Interviewer: The target is Cupin: MAEVSSGKPYLEMVLHDGSRIRTFDPKVDDAELVWHRDEKTRRIIVMEGYGWELQMDNKKPIDLLEGHSYTINRMEYHRIIKGDSTLVLRIIEV

The starting nanobody, numbered sequentially along its chain, is: DVQLQESGGGLVQAGGSLRLSCAASGSISGLYALGWWRQAPGKEREFVARIYLRRLKSLADSVKGRFTISIDSAENTLALQMNRLKPEDTAVYYCFAKDLNSYWGQGTQVTVSS

Predicted structure:
Amino acid sequence: MAEVSSGKPYLEMVLHDGSRIRTFDPKVDDAELVWHRDEKTRRIIVMEGYGWELQMDNKKPIDLLEGHSYTINRMEYHRIIKGDSTLVLRIIEV
Amino acid sequence: DVQLQESGGGLVQAGGSLRLSCAASGSISGLYALGWWRQAPGKEREFVARIYLRRLKSLADSVKGRFTISIDSAENTLALQMNRLKPEDTAVYYCFAKDLNSYWGQGTQVTVSS
């Protein structure tokens, strides 16, 4: 049974290696994609998606490209900006 | 070490319906995606439908409103209900599953006669 995150704009499943699969529906309300920060540094890998962007605090948005990885340092504010497809991320805490 | 077994393919007249099933066995608890792809003669394999995390469904535009994807949790089977079939739906349909690796079934033939 897949893990459900109540009240969040995504669904998430923990894989057997400890990484997470996180999915976003392109019909998500933009207002739910809020600025936030995390206690641990994360490496994110775009498994699937089109048109989504990542924005780090005080920086221009960058494209989230399928097959590419991005590092989000601990305690750095960031958000994602909605694209045109389902977005599937693999998230590894380092 | 995931095994996928398709069933339910066959010959049907245009406008008819078929239901494909895919039984998954082995180390299935880590699968985060299940779906269906199809390949017509002389064409590349194309996406049909997919479920992420057993809940988030996505269908190709060409089948929206006609096909429905679902999971029967009691049997760990993936289903594709195909209604209002057209000759252009003729293809080999493949079950697909994913964890850190990709797994494919052997395929089941669907033929829609005009």

Designer: All structures and binding effects here come from computational prediction, not laboratory measurement.

Interviewer: I only have budget for variants that improve binding. Does Y32K with L100F qualify?

Designer: It doesn't; predicted binding goes down. In the starting binder, Y32 in CDR1 rests on target I21, and L100 in CDR3 on target L15 and R90. The variant cannot be placed reliably, so its contacts are unknown.

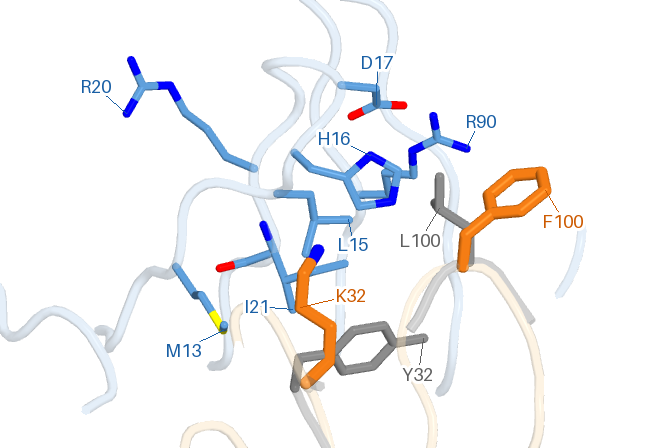
Y32K and L100F overlaid on the earlier pose near target L15, I21 and R90, with old side chains gray, new ones orange and target residues blue. Throughout, dashed lines are the polar contacts of just the one model drawn; only those that persist from model to model count as bonds in the text.

Interviewer: Would you expect L53N with R55E to destabilise the complex?

Designer: No, it is predicted to be stabilised, making this the current lead. In CDR2, the polar N53 keeps leucine's contacts with target L11 and M13 but leaves E12, while position 55 reverses charge and stays against target L11. Binder Y32 also gains target V88. These contacts don't reveal which mutation helps.

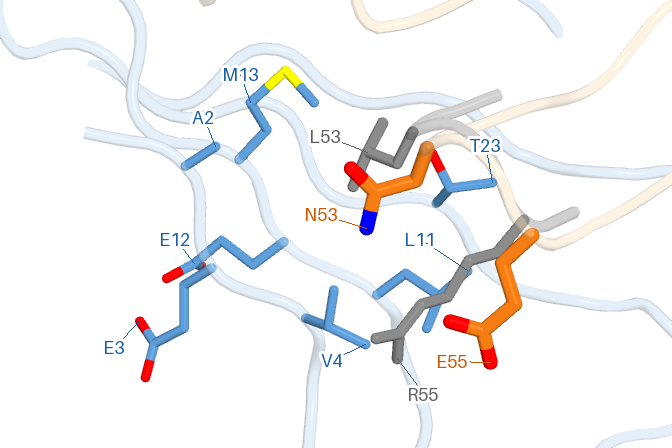
L53N and R55E beside target L11, E12 and M13.

Interviewer: Should I expect G30D to leave binding intact, or change it?

Designer: Change it, for the better, in the prediction. This CDR1 glycine only grazes target M13 and L15. Aspartate settles against target L15 and H16, hydrogen bonding to the histidine's backbone and side chain, which probably anchors the loop. G30D joins the current lead.

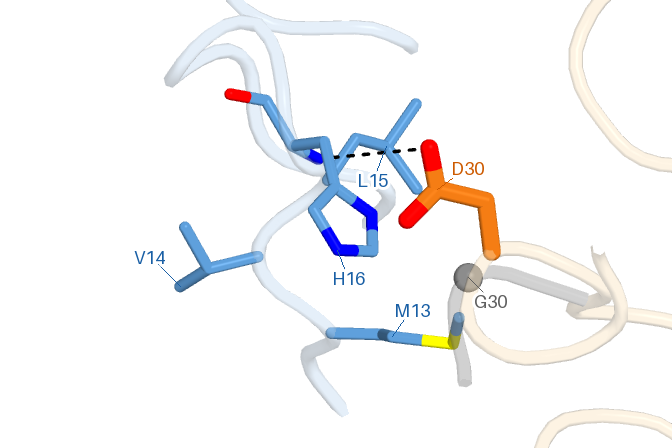
G30D beside target L15 and H16.

Interviewer: Is binding preserved, improved, or reduced following S29H with L56K?

Designer: Predicted binding is reduced. In CDR1, H29 keeps serine's hydrogen bond to target H16 and adds packing. In CDR2, K56 lies against target D25 as leucine does, adding a salt bridge there and a hydrogen bond to target T86. These apparent gains leave the loss unexplained.

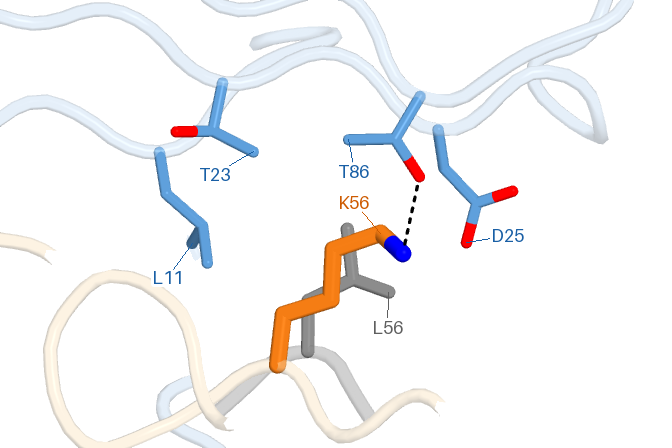
L56K beside target D25 and T86.

Interviewer: My colleague thinks D30G with L31S binds more poorly than the current lead. Is that true?

Designer: Yes, the prediction agrees. Glycine gives up the hydrogen bonds to target H16, the likely cause, since binder position 31 only brushes target M13 either way.

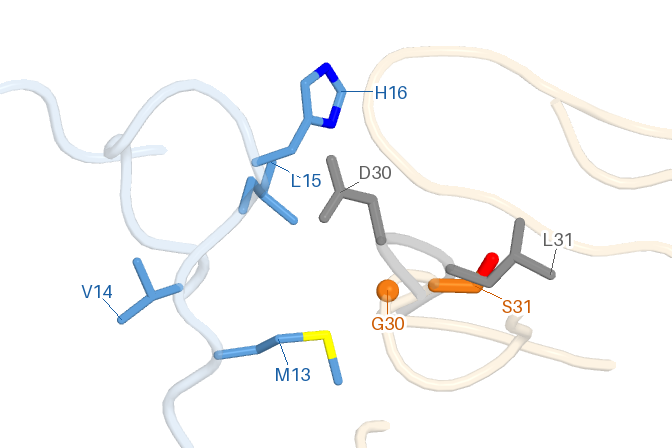
D30G and L31S near target M13 and H16.

Interviewer: Hypothetically, would N53Y with E55R make binding worse or better?

Designer: Worse, as modelled. In the current lead, N53 touches only target L11. Tyrosine adds target E12, M13, I21 and T23, hydrogen bonding to T23 and the I21 backbone. Binder position 55 stays on target L11. Either the bulk or the restored positive charge might outweigh the broader contact.

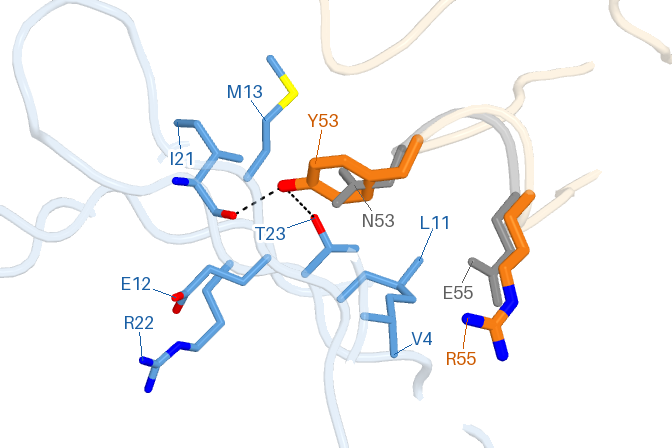
N53Y and E55R near target L11, I21 and T23.

Interviewer: Does Y32W with N53L earn a place in my budget?

Designer: It doesn't; predicted binding drops sharply. W32 keeps target I21 and V88 and adds M47, while L53 reaches beyond target L11 to E12, M13 and T23. However, binder D30 loses a hydrogen bond to target H16, and binder L100 leaves target L15. Extra packing here may disturb the fit elsewhere.

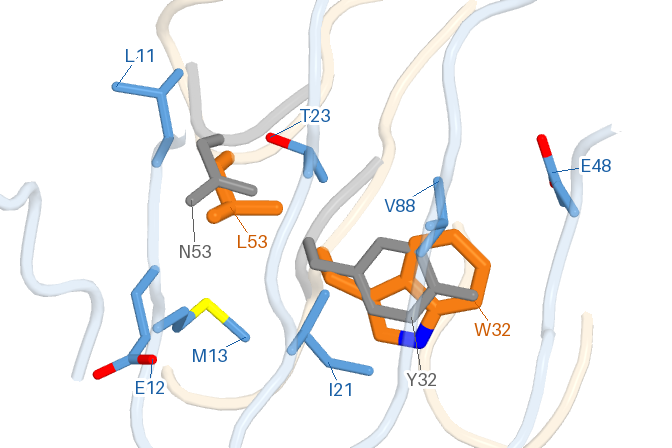
Y32W and N53L near target L11, I21 and V88.

Interviewer: Would you expect D30F to destabilise the complex?

Designer: Yes, the predicted destabilisation is large. Phenylalanine touches target L15, H16, D17 and R90, and binder N53 gains target M13. But the ring cannot replace aspartate's hydrogen bonds to target H16, which seem to matter more than surface coverage.

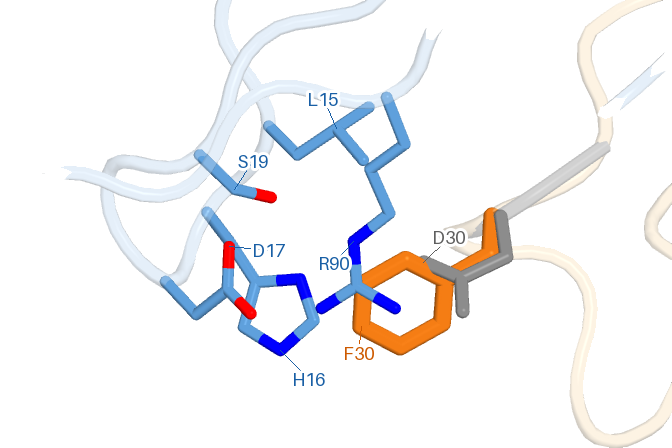
D30F near target H16, D17 and R90, with the old binder overlaid on the new pose.

Interviewer: Would Y52S with R54V leave binding intact, or change it?

Designer: Change it, much for the worse, by prediction. Y52 in CDR2 nestles against target T23, E48, T86 and V88 and hydrogen bonds to E48, whereas binder R54 has no lasting contact. Losing the ring is the likelier cause, though the variant's placement is too uncertain to tell.

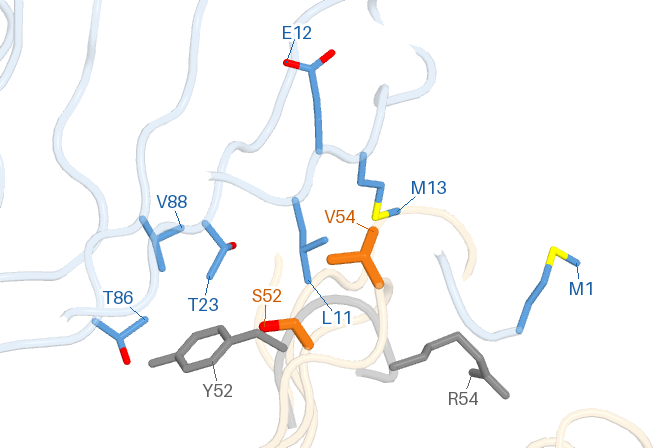
Y52S and R54V near target T23, T86 and V88.

Interviewer: Is binding preserved, improved, or reduced following R50Q with L100V?

Designer: Greatly reduced, as computed, and the binder shifts position. R50 in CDR2 only grazes target E48, and glutamine finds no stable partner. V100 loses leucine's packing against target L15 and R90, merely skimming M47 and R90, perhaps because it is too short.

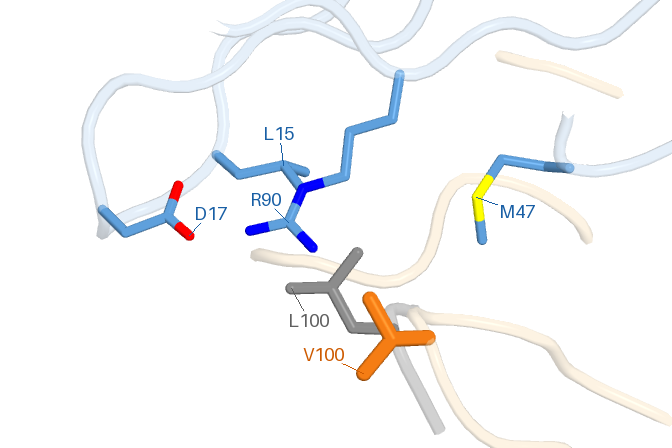
L100V near target L15, M47 and R90.

Interviewer: My colleague expects S29L with D30Y to bind more poorly than the current lead. Do you agree?

Designer: Yes, predicted binding is weaker. L29 just brushes target M13, and Y30 lies against target L15 and H16. Both positions lose their hydrogen bonds to that histidine, which probably outweighs binder N53 gaining target M13 and a hydrogen bond to target T23.

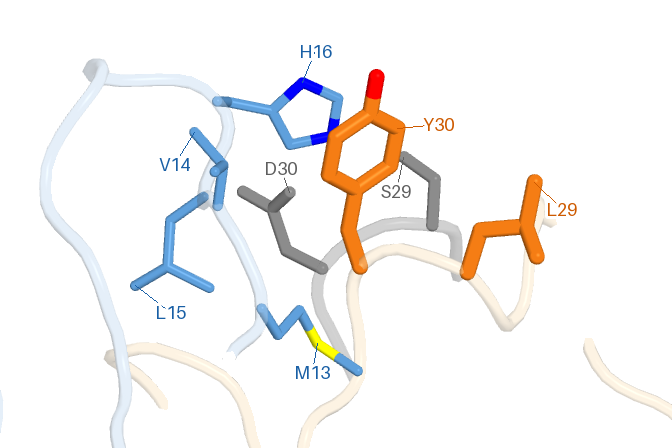
S29L and D30Y near target M13, L15 and H16.

Interviewer: Hypothetically, would D30S make this binder worse or better?

Designer: Worse, the prediction says. Serine still touches and hydrogen bonds to target H16, but loses the bond to its backbone and the contact with target L15. Polarity alone seems insufficient without aspartate's reach or charge.

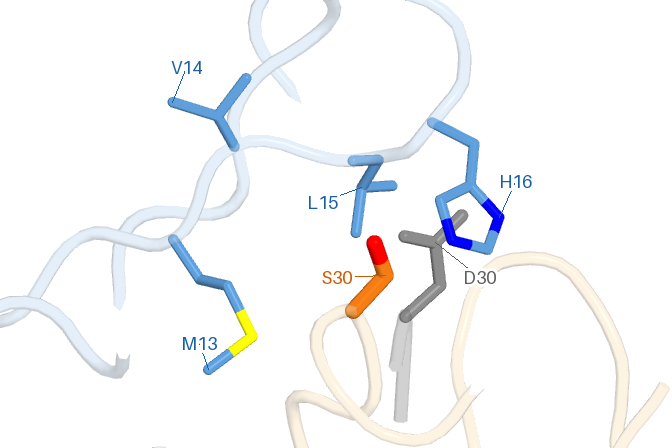
D30S beside target L15 and H16.

Interviewer: Does S29T with L56K qualify as an improvement worth funding?

Designer: It doesn't; computed binding goes down. T29 loses the hydrogen bond to target H16 and only grazes M13. K56 trades packing on target D25 for a salt bridge to it, and touches target L11. Binder Y32 gains target M47 and E48, hydrogen bonding to the latter, but binder L100 leaves target L15 and R90. The losses apparently dominate.

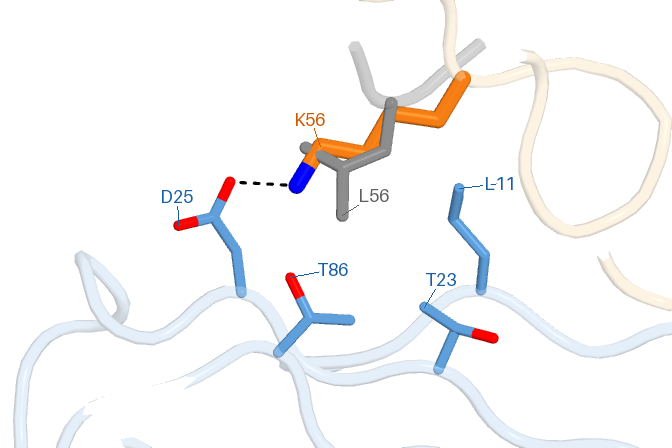
L56K near target L11 and D25.

Interviewer: Would you expect L31V with N53D to destabilise the complex?

Designer: Yes, severely, according to the prediction. Position 31 still barely reaches target M13, and D53 keeps target L11 while adding M13. The contacts don't explain the drop, though a charge beside those hydrophobic residues could be costly.

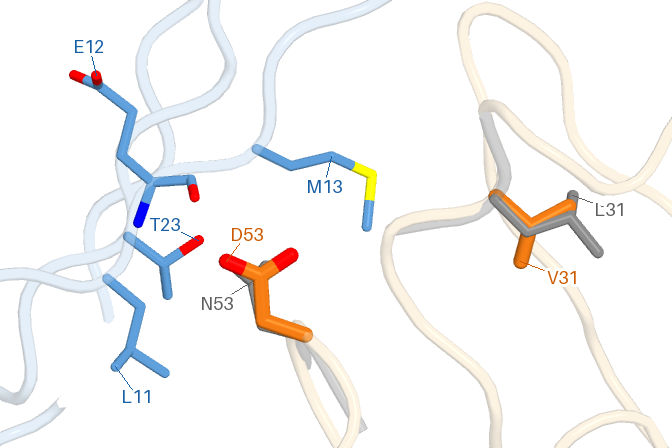
L31V and N53D near target L11 and M13.

Interviewer: Should I expect Y32G with L56D to leave binding intact?

Designer: Expect a large predicted change for the worse, with no dependable placement. Glycine removes the ring that meets target I21 and V88, and aspartate could be repelled by target D25, leucine's partner. Either might be responsible.

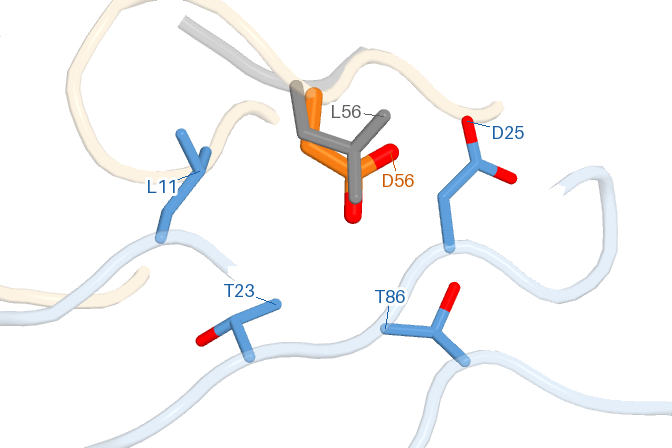
L56D overlaid on the earlier pose near target D25 and T86.

Interviewer: Is binding preserved, improved, or reduced following Y52G with L100K?

Designer: Sharply reduced in the prediction, and no clear bound arrangement emerges. Glycine removes tyrosine's packing and its hydrogen bond to target E48. Lysine may also put a positive charge near target R90, where leucine sits.

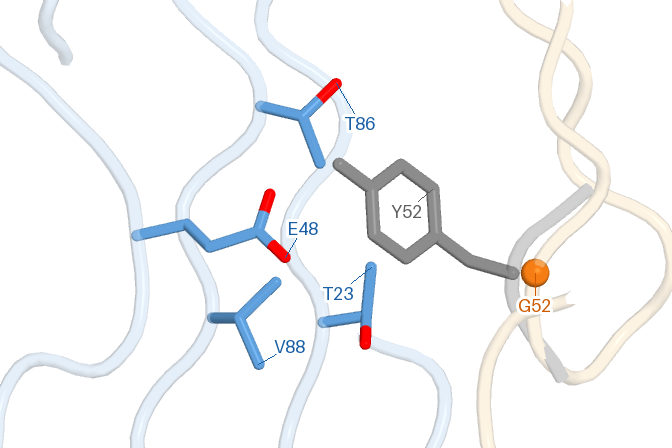
Y52G overlaid on the earlier pose near target T23, E48, T86 and V88.

Interviewer: My colleague thinks L31I with S58E binds more poorly than the current lead. Your opinion?

Designer: No, it is predicted to bind more strongly and becomes the current lead. S58 in CDR2 has no lasting contact, whereas the longer glutamate hydrogen bonds to target T86. I31, like leucine, only brushes target M13. The new bond is a plausible cause, but neither mutation appears alone.

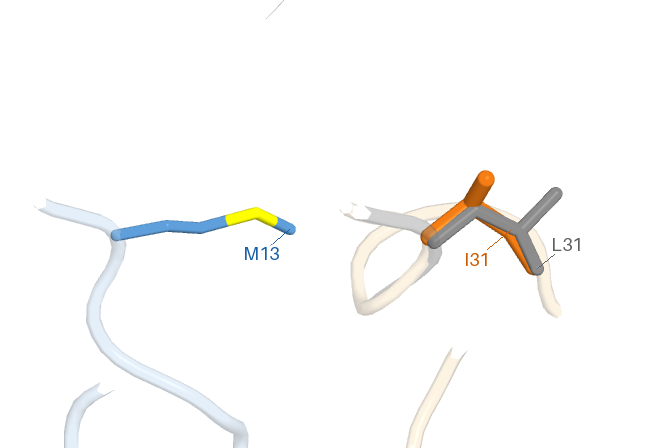
L31I beside target M13.

Interviewer: Hypothetically, would L56A make binding worse or better?

Designer: Worse, as modelled. Alanine loses target D25 and only skims target M1 and L11. Binder N53 gains a hydrogen bond to the backbone of target E12, apparently too little to replace leucine's packing.

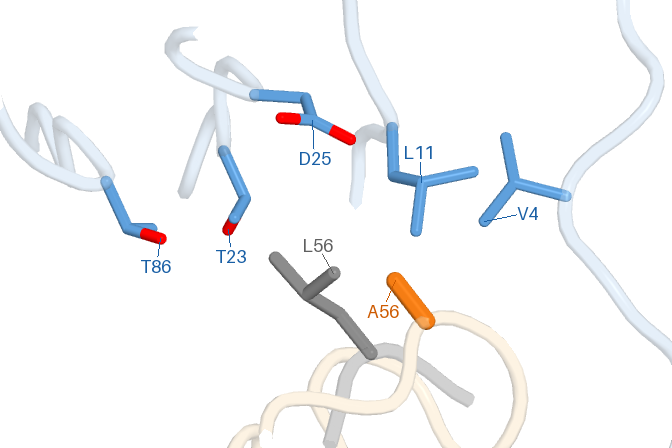
L56A near target L11 and D25.

Interviewer: Which design is best overall?

Designer: The one carrying G30D, L31I, L53N, R55E and S58E. Its interface is confidently modelled, and its predicted binding is far better than the starting design's: DVQLQESGGGLVQAGGSLRLSCAASGSISDIYALGWWRQAPGKEREFVARIYNRELKELADSVKGRFTISIDSAENTLALQMNRLKPEDTAVYYCFAKDLNSYWGQGTQVTVSS

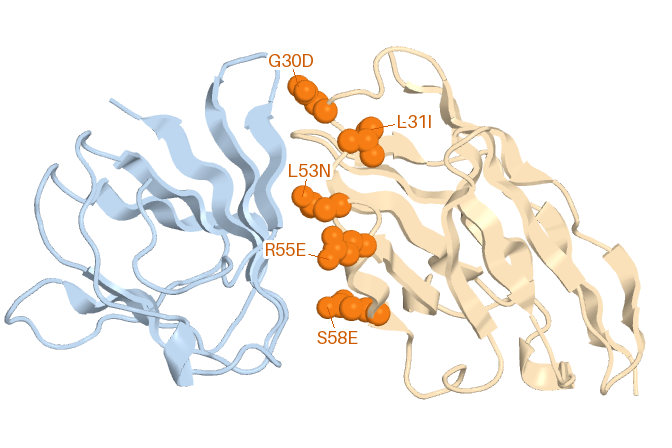
The final complex, with the target pale blue, the binder pale orange and side chains that differ from the start as orange spheres.

Interviewer: What does this target want from a binder?

Designer: The predictions favor hydrogen bonds to target H16 from binder S29 and especially D30, whose benefit is seen in isolation. They favor tyrosine at binder position 32 against target I21 and V88, and at 52 against target T23, E48, T86 and V88. Leucine suits binder position 56 beside target D25, and 100 beside target L15 and R90. Binder N53 and E55 are favored together at target L11, and binder E58 reaches target T86. Except at positions 30 and 56, these preferences rest on paired mutations.

The predictions argue against replacing binder D30, stripping away either tyrosine, or shortening or charging those leucines. Added bulk or a new salt bridge tends not to pay when established contacts are lost.